How can a small protein grip a surface that mixes acidic, basic and hydrophobic side chains across strands, loops and helices? Each polar group it covers gives up water and needs a partner in return. Here an 82-residue minibinder faces that problem on a PGDYG domain-containing protein from Gammaproteobacteria.

Target sequence: MKAIKHTVCVRVEFAESNGVLNTREGAVSYRQGDAMMTGPSGERWPISRQRFEATYEPATSALGQGWYCKRPLVVDARQAISEERVYLRRGEGVLQARPGDWVVTAPDGGQWVVEQDIFAQTYALLDQADG

Starting binder: MSAAREAFRAVKEVLREKTGKAFEVEVEIRFRNGGPAVLEAYFDGKVVFTQDSRDLSDADEEELDDFIARFLRRVAAELKKQ

The two are predicted to dock like this:
Amino acid sequence: MKAIKHTVCVRVEFAESNGVLNTREGAVSYRQGDAMMTGPSGERWPISRQRFEATYEPATSALGQGWYCKRPLVVDARQAISEERVYLRRGEGVLQARPGDWVVTAPDGGQWVVEQDIFAQTYALLDQADG
Amino acid sequence: MSAAREAFRAVKEVLREKTGKAFEVEVEIRFRNGGPAVLEAYFDGKVVFTQDSRDLSDADEEELDDFIARFLRRVAAELKKQ
Repeated sequence: MKAIKHTVCVRVEFAESNGVLNTREGAVSYRQGDAMMTGPSGERWPISRQRFEATYEPATSALGQGWYCKRPLVVDARQAISEERVYLRRGEGVLQARPGDWVVTAPDGGQWVVEQDIFAQTYALLDQADG
Repeated sequence: MSAAREAFRAVKEVLREKTGKAFEVEVEIRFRNGGPAVLEAYFDGKVVFTQDSRDLSDADEEELDDFIARFLRRVAAELKKQ
């Protein structure tokens, strides 16, 4: 079935120079102009300027300056009936899906897992009557 | 080659150098209610490193690859200290 992720918005600053950012997942290098994201718990991570411009747009004025929202992505979604392992196609990581978790497939064929409660809060199933 | 694939190779190299054995290395991501996701590294089916990550509910495949790569680079660094 088709689903769309609710818009998620984050605070973004642009790097003024090259550098290294320490994240929960380790140190990551960034270049001048890269987008420096700040999550709701204060976590920071960089993405390249090119990827940022392809995937984010300025938030409405209600959120304020420096906020950007991820452009909507329509995906295929299915609930797992049993435990299954989902392998990331671009890398070699694995995600564990439990019964009731959602397996999501992007238009380019990439897959990942969203926990059942998280999916209910962050995705909307699309009405097929609109096509 | 993806960043995560390179990082998997690096961890396997460190393990071979330190132990003389080839290990199966896996990373699993677990989502938690009311908290950050957890990354777990397994060597031959046993969890040996665990780390919290930022909220990954918004992450796409490319972002997940980046997280795994960074986590495994950190694992490799920790193995070298031992």

All structures and binding outcomes here are computed, not measured. Residues are the binder's unless assigned to the target.

Do E26R, V27I, F31N and D66L compromise recognition of the target? They span the first strand, a loop and the second helix of a starting design that cannot be placed reliably on the target. No, predicted recognition is about the same. The variant has no dependable placement either, and the start remains the running best.

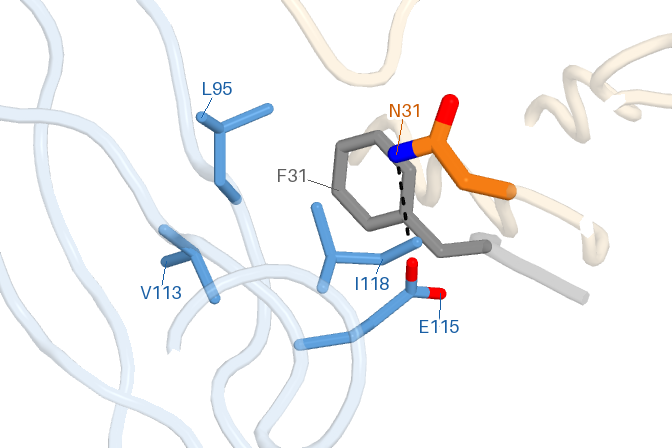
F31N is shown with target L95, V113, E115 and I118, with the old side chain gray, the new one orange and target residues blue. Dashes in these pictures mark polar contacts in a single prediction; the text follows the consensus of the predictions, so the two can differ.

What is the call on A4S in the first helix, V48T in the third strand and S57L in a loop: keep, cut or indifferent? The old residues have no assignable contacts. Keep; predicted binding improves greatly, making this the running best. A defined pose appears, with S4 hydrogen-bonding to the backbone of target E92 and L57 resting against target I118, while T48 finds no steady partner. The added hydroxyl and hydrophobic contact plausibly anchor the binder, though their effects cannot be separated.

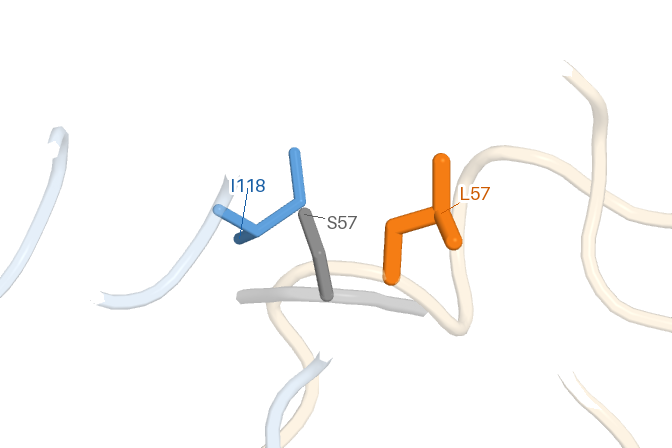
S57L is shown beside target I118, with the old binder laid onto the new pose.

Is the E28D, R30H, E61Y variant predicted to bind better or worse than the running best? E28 pairs with target R85 and touches target V94, while R30 grazes target Q96. E61, in the second helix, hydrogen-bonds to the backbone of target R89 and R90 and lies against target R90, G110 and W112. Far worse, by prediction, with no reliable pose. Shortening one acid and replacing another may remove polar anchors.

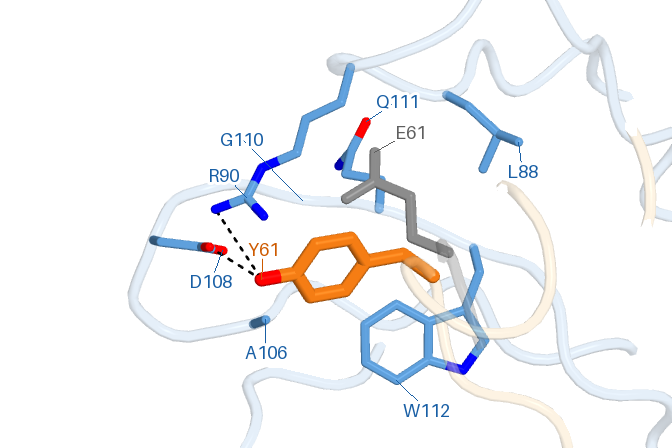
E61Y is shown among target R90, D108, G110 and W112.

Are K12R, D55S and R70L expected to increase affinity? K12 has no steady contact, loop residue D55 pairs with target R24 but sits near the acidic target E25, and R70 skims target E25 and V28. Yes, an increase is expected, and all three are carried forward. R12 forms a salt bridge with target E92, S55 hydrogen-bonds to target E25, and L70 settles against target E25 and V28. Trading repulsion for a hydrogen bond probably helps, alongside the other gains.

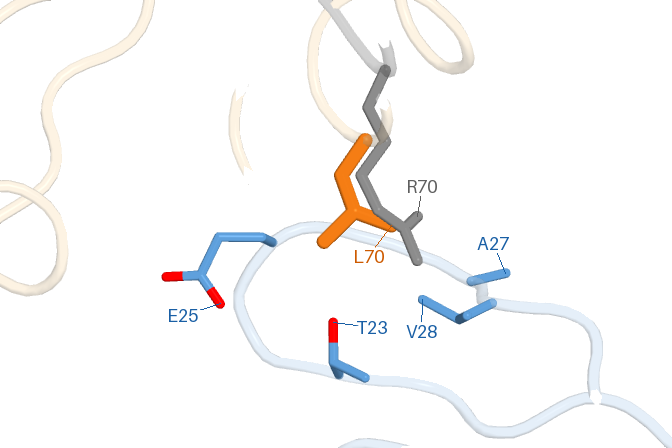
R70L is shown with target T23, E25, A27 and V28.

Would S2F, E61Q, I68W and R73L be worth keeping? S2 and E61 both hydrogen-bond to the backbone of target R90, I68 brushes target L88, E92 and G93, and R73 has no steady partner. No, predicted binding declines sharply, and the placement becomes uncertain. Weakened hydrogen bonding or crowding by tryptophan could be responsible.

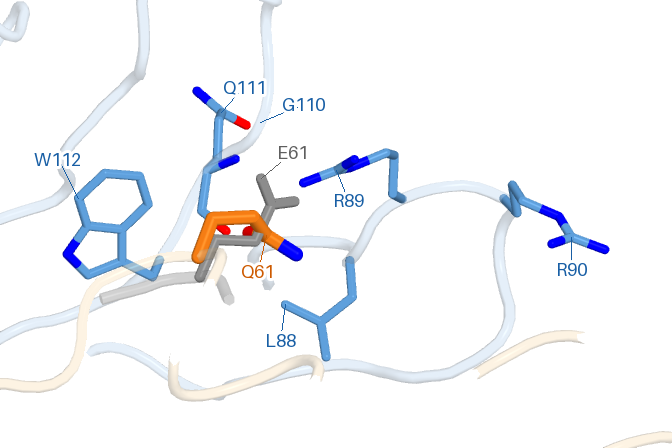
E61Q is shown with target R89, R90, G110 and W112.

Is predicted binding increased, decreased or unchanged by N33L, A59V and D65N? In the loops, N33 hydrogen-bonds to target R98 and A59 grazes target W112; helical D65 skims target L88 and R90 through E92. Greatly decreased, in the prediction. No trustworthy pose remains. Leucine cannot replace asparagine's side-chain hydrogen bond, but these few contacts hardly explain so large a loss.

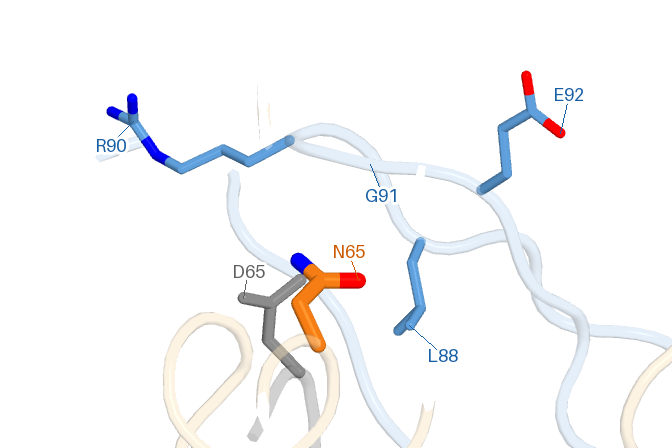
D65N is shown beside target L88, R90, G91 and E92.

Do F8V, I29A, E62G and F67W compromise recognition? F8, I29 and F67 lie against target E92, L95 and E25 respectively, and E62 pairs with target R51. Yes, predicted recognition suffers. A29 retains the backbone hydrogen bonds to target V94 and Q96 but no longer reaches target L95. G62 loses the salt bridge, V8 keeps its contact, and W67 shifts to target W45. R12 and E26 also lose salt bridges, so thinner packing and poorer charge pairing may both contribute.

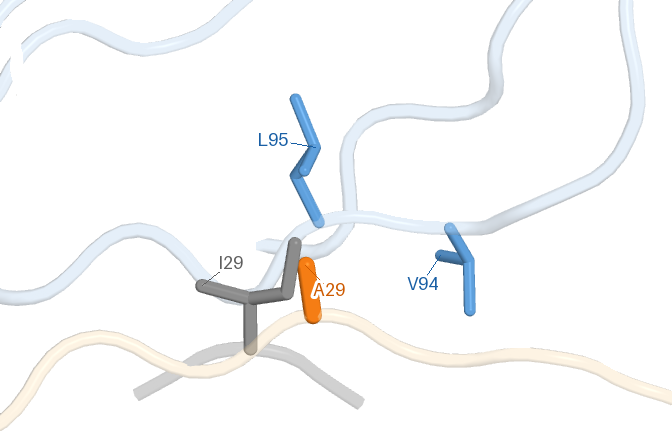
I29A is shown with target V94 and L95.

Keep, cut or indifferent for N33V, L57M and D65E? N33 bonds to target R98, L57 meets target I118, and D65 lightly touches the target loop around G91. Cut; predicted binding is much worse. M57 preserves its contact and E65 leans on target L88, but V33 loses the hydrogen bond, and S4 and R5 release target E92 and G91. The longer acid may nudge the first helix away.

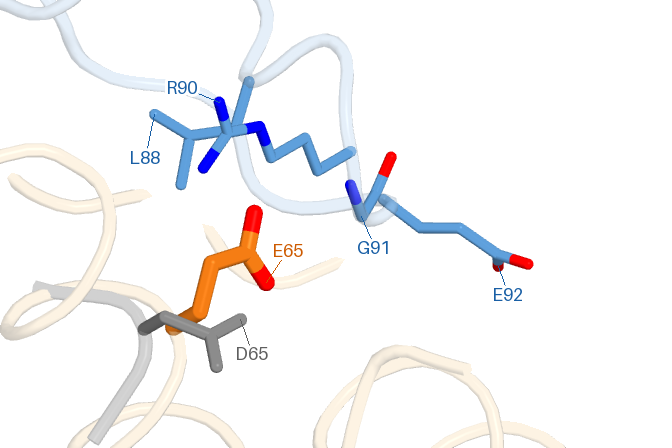
D65E is shown beside target L88, R90, G91 and E92.

Would the S53K, E61Y, R73M variant be expected to bind better or worse than the running best? S53 grazes target E25, E61 holds the backbone of target R89 and R90, and R73 makes no lasting contact. Worse, as modelled. K53 pairs with target E25 and E43, while Y61 bonds to target D108 and still lies against target W112. These gains apparently fail to repay the hydrogen bonds formerly made by E61, R5 and S55.

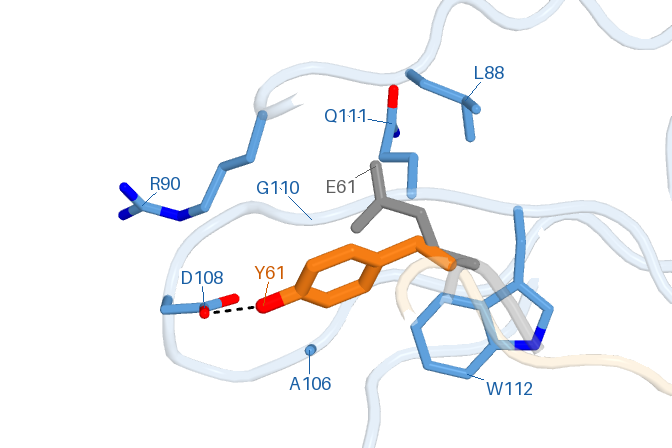
E61Y is shown with target R90, A106, D108 and W112.

Are R12Y, V27W and L70A expected to raise affinity? R12 pairs with target E92, V27 shares a backbone hydrogen bond with target V94, and L70 covers target E25 and V28. No; little change is expected, and the running best stands. W27 keeps the bond and spreads over target L88 and G91 through G93. Y12 disengages, A70 touches only target V28, and S4 and R5 lose hydrogen bonds. Gains and losses may cancel.

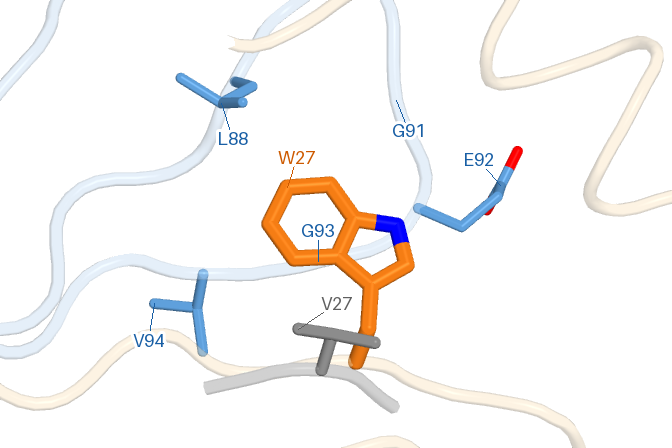
V27W is shown with target L88, G91, E92, G93 and V94.

If R32N, D58E, D60L and F67R were adopted, would they earn their place? R32 brushes target R98 and E115, D58 contacts target K5 and T122, D60 pairs with target K70 and touches target W112, and F67 meets target E25. No, computed binding falls steeply, leaving no credible pose. Losing the D60 salt bridge is one plausible cause among several.

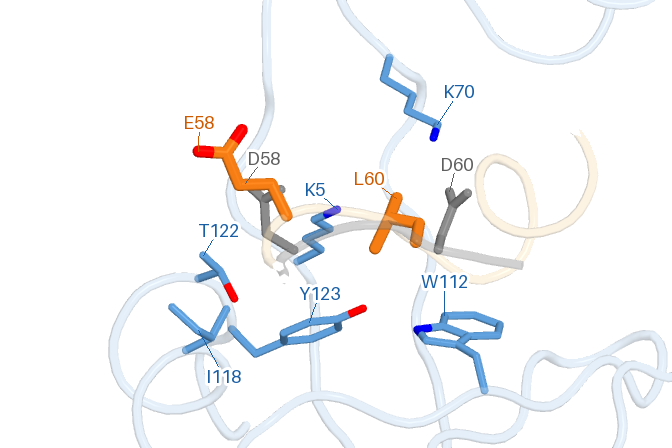
D58E and D60L are shown near target K5, K70, W112 and T122, with the variant laid onto the earlier design's pose.

Do R12E, E61K and F67L leave predicted binding increased, decreased or unchanged? The old residues engage target E92, the backbone of target R89 and R90, and target E25, respectively. Decreased, by a large predicted margin. E12 loses its partner, and K61 pairs with target D108 but approaches the positive target R89; L67 keeps its contact. Hydrogen bonds from positions 2, 4, 5 and 61 disappear, suggesting that the charge reversals loosen the hold on this target loop.

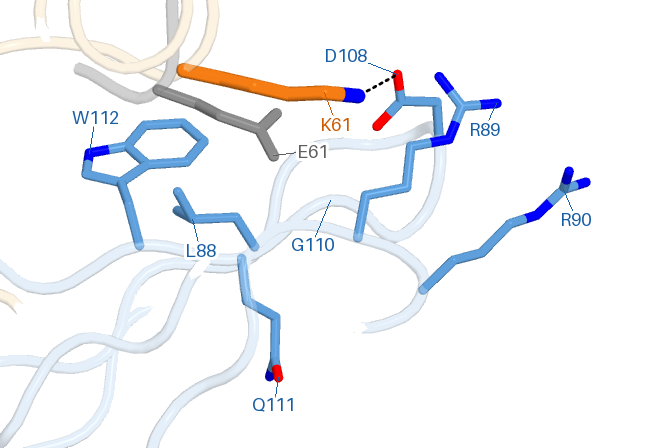
E61K is shown among target R89, R90, D108 and W112.

Do E28V, F31Y, N33R and Q51R compromise recognition? E28 pairs with target R85, F31 rests on target L95, V113 and E115, N33 bonds to target R98, and Q51 skims target E25. No, predicted recognition improves, and all four enter the running best. R33 forms salt bridges with target D101 and E115 and hydrogen bonds with target Q116 and the target P99 backbone. Binder R51 bonds to the backbone of target R24, and Y31 stays against target V113 and E115. The new polar contacts seem to outweigh the lost E28 bridge and R33's proximity to the positive target R98.

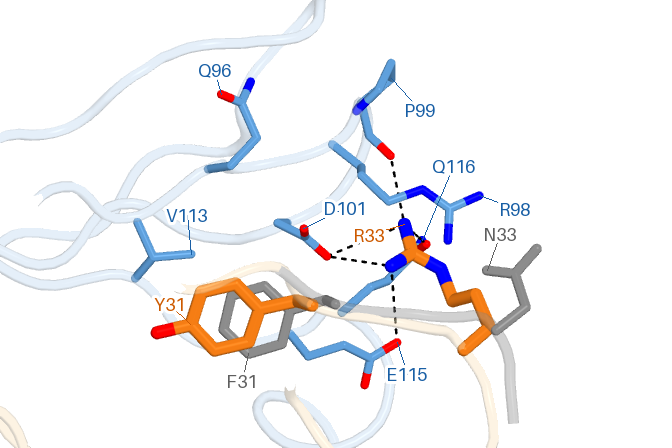
F31Y and N33R are shown with target R98, P99, D101, V113, E115 and Q116.

Is the V28L, D60Y, D65K, D66Q variant predicted to bind better or worse? Binder V28 and D65 make only glancing contacts, while D60 and D66 pair with target K70 and target R51. Much worse than the running best is the prediction, with no secure placement. Removing three acids and adding a lysine probably spoils the match to these basic target residues.

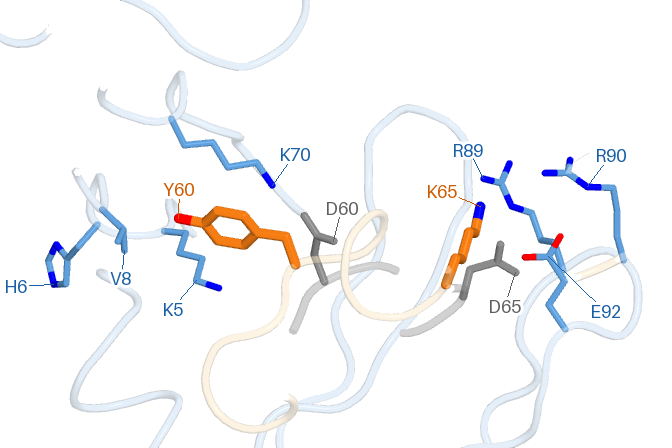
D60Y and D65K are shown with target K5, K70, R89, R90 and E92.

Are E61R, E62D and L64Q expected to increase affinity? In the second helix, E61 grips the backbone of target R89 and R90, E62 pairs with target R51, and L64 meets target L95. No; a large decrease is expected. R61 trades its backbone bonds for a bridge to target D108, close to the positive target R90. D62 redirects its bridge to target R90, and Q64 lies against target L95 and W112. Repulsion, lost bonds and an amide in hydrophobic surroundings could all contribute.

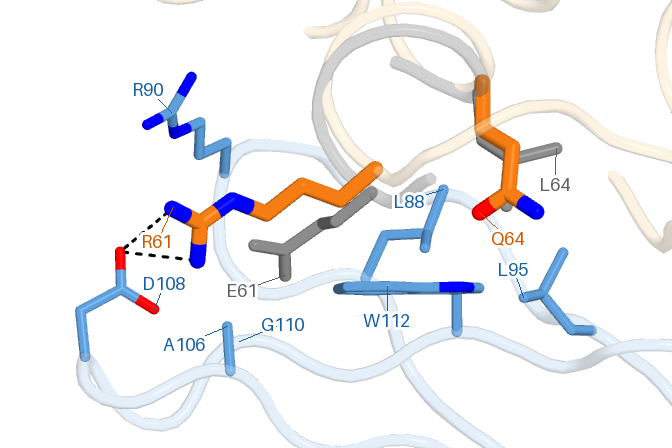
E61R and L64Q are shown with target R90, L95, D108 and W112.

What is the call on R32S, A59V and L70Y: keep, cut or indifferent? R32 skims target R98 and E115, A59 grazes target W112, and L70 rests on target V28. Cut; modelled binding worsens greatly. S32 keeps its light contacts, the V59 backbone bonds to target W112, and Y70 moves to target E25 and G26. The ring may fit less well than leucine, but the contacts do not explain the size of the drop.

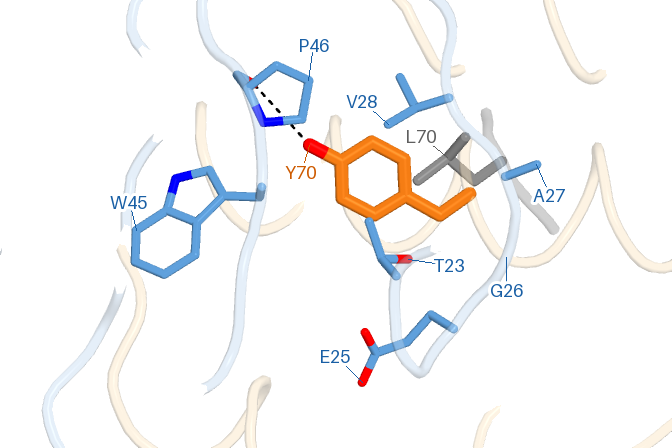
L70Y is shown with target E25, G26, V28 and W45.

Would R33H, S55Q, L64G and I68L be worth keeping? R33 bridges target D101 and E115, S55 bonds to target E25, L64 touches target L95, and I68 brushes target L88, E92 and G93. No, predicted binding declines heavily. H33 manages only a hydrogen bond to target E115, Q55 and L68 make faint contacts, and G64 leaves target L95. Lost charge pairing and packing probably add up, and glycine may also weaken the helix.

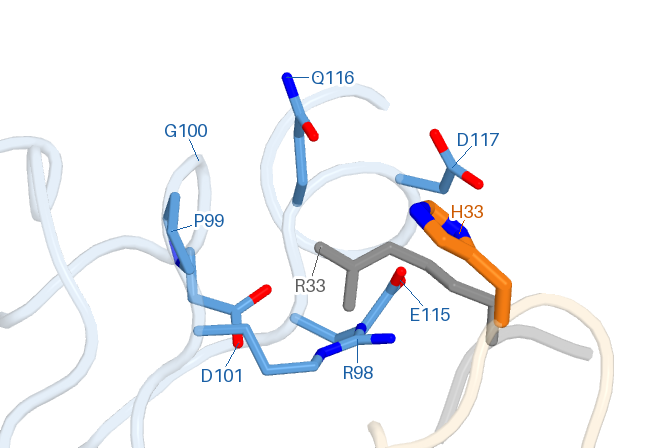
R33H is shown with target R98, P99, D101, E115 and Q116.

The best design overall comes from the thirteenth trial and carries A4S, K12R, E28V, F31Y, N33R, V48T, Q51R, D55S, S57L and R70L. It is predicted to bind far better than the start, with a confidently modelled interface.

Final binder: MSASREAFRAVREVLREKTGKAFEVEVVIRYRRGGPAVLEAYFDGKVTFTRDSRSLLDADEEELDDFIALFLRRVAAELKKQ

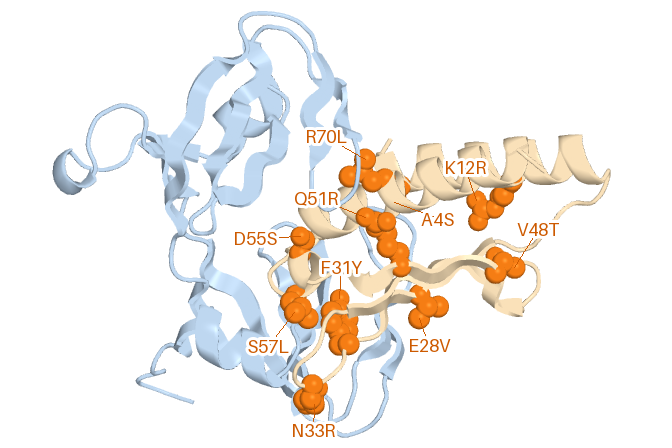
The final complex is shown with the target pale blue, the binder pale orange and the side chains that differ from the start as orange spheres.

What, then, does this target want? The predictions favor a strand whose backbone at positions 27 and 29 pairs with target V94 and Q96. Hydrophobic side chains support it: I29 and L64 on target L95, L57 on target I118, L70 on target V28, and an aromatic ring at 31 on target V113. The predictions also favor acids at 58, 60, 62, 63 and 66 facing the target's K5, K70 and R51, arginines at 12 and 33 facing its acids, and serine at 55 beside its E25. Binder S4, R5 and E61 hold the backbone of the target loop from R89 to E92.

Because the substitutions come in groups, each preference is an inference. Still, every variant that replaces E61 is predicted to fare worse, even when it gains a partner in target D108. The predictions likewise argue against stripping the acids around binder position 61, altering D65, putting hydrophobic residues at 33, or shrinking I29 and L64, which cover target L95.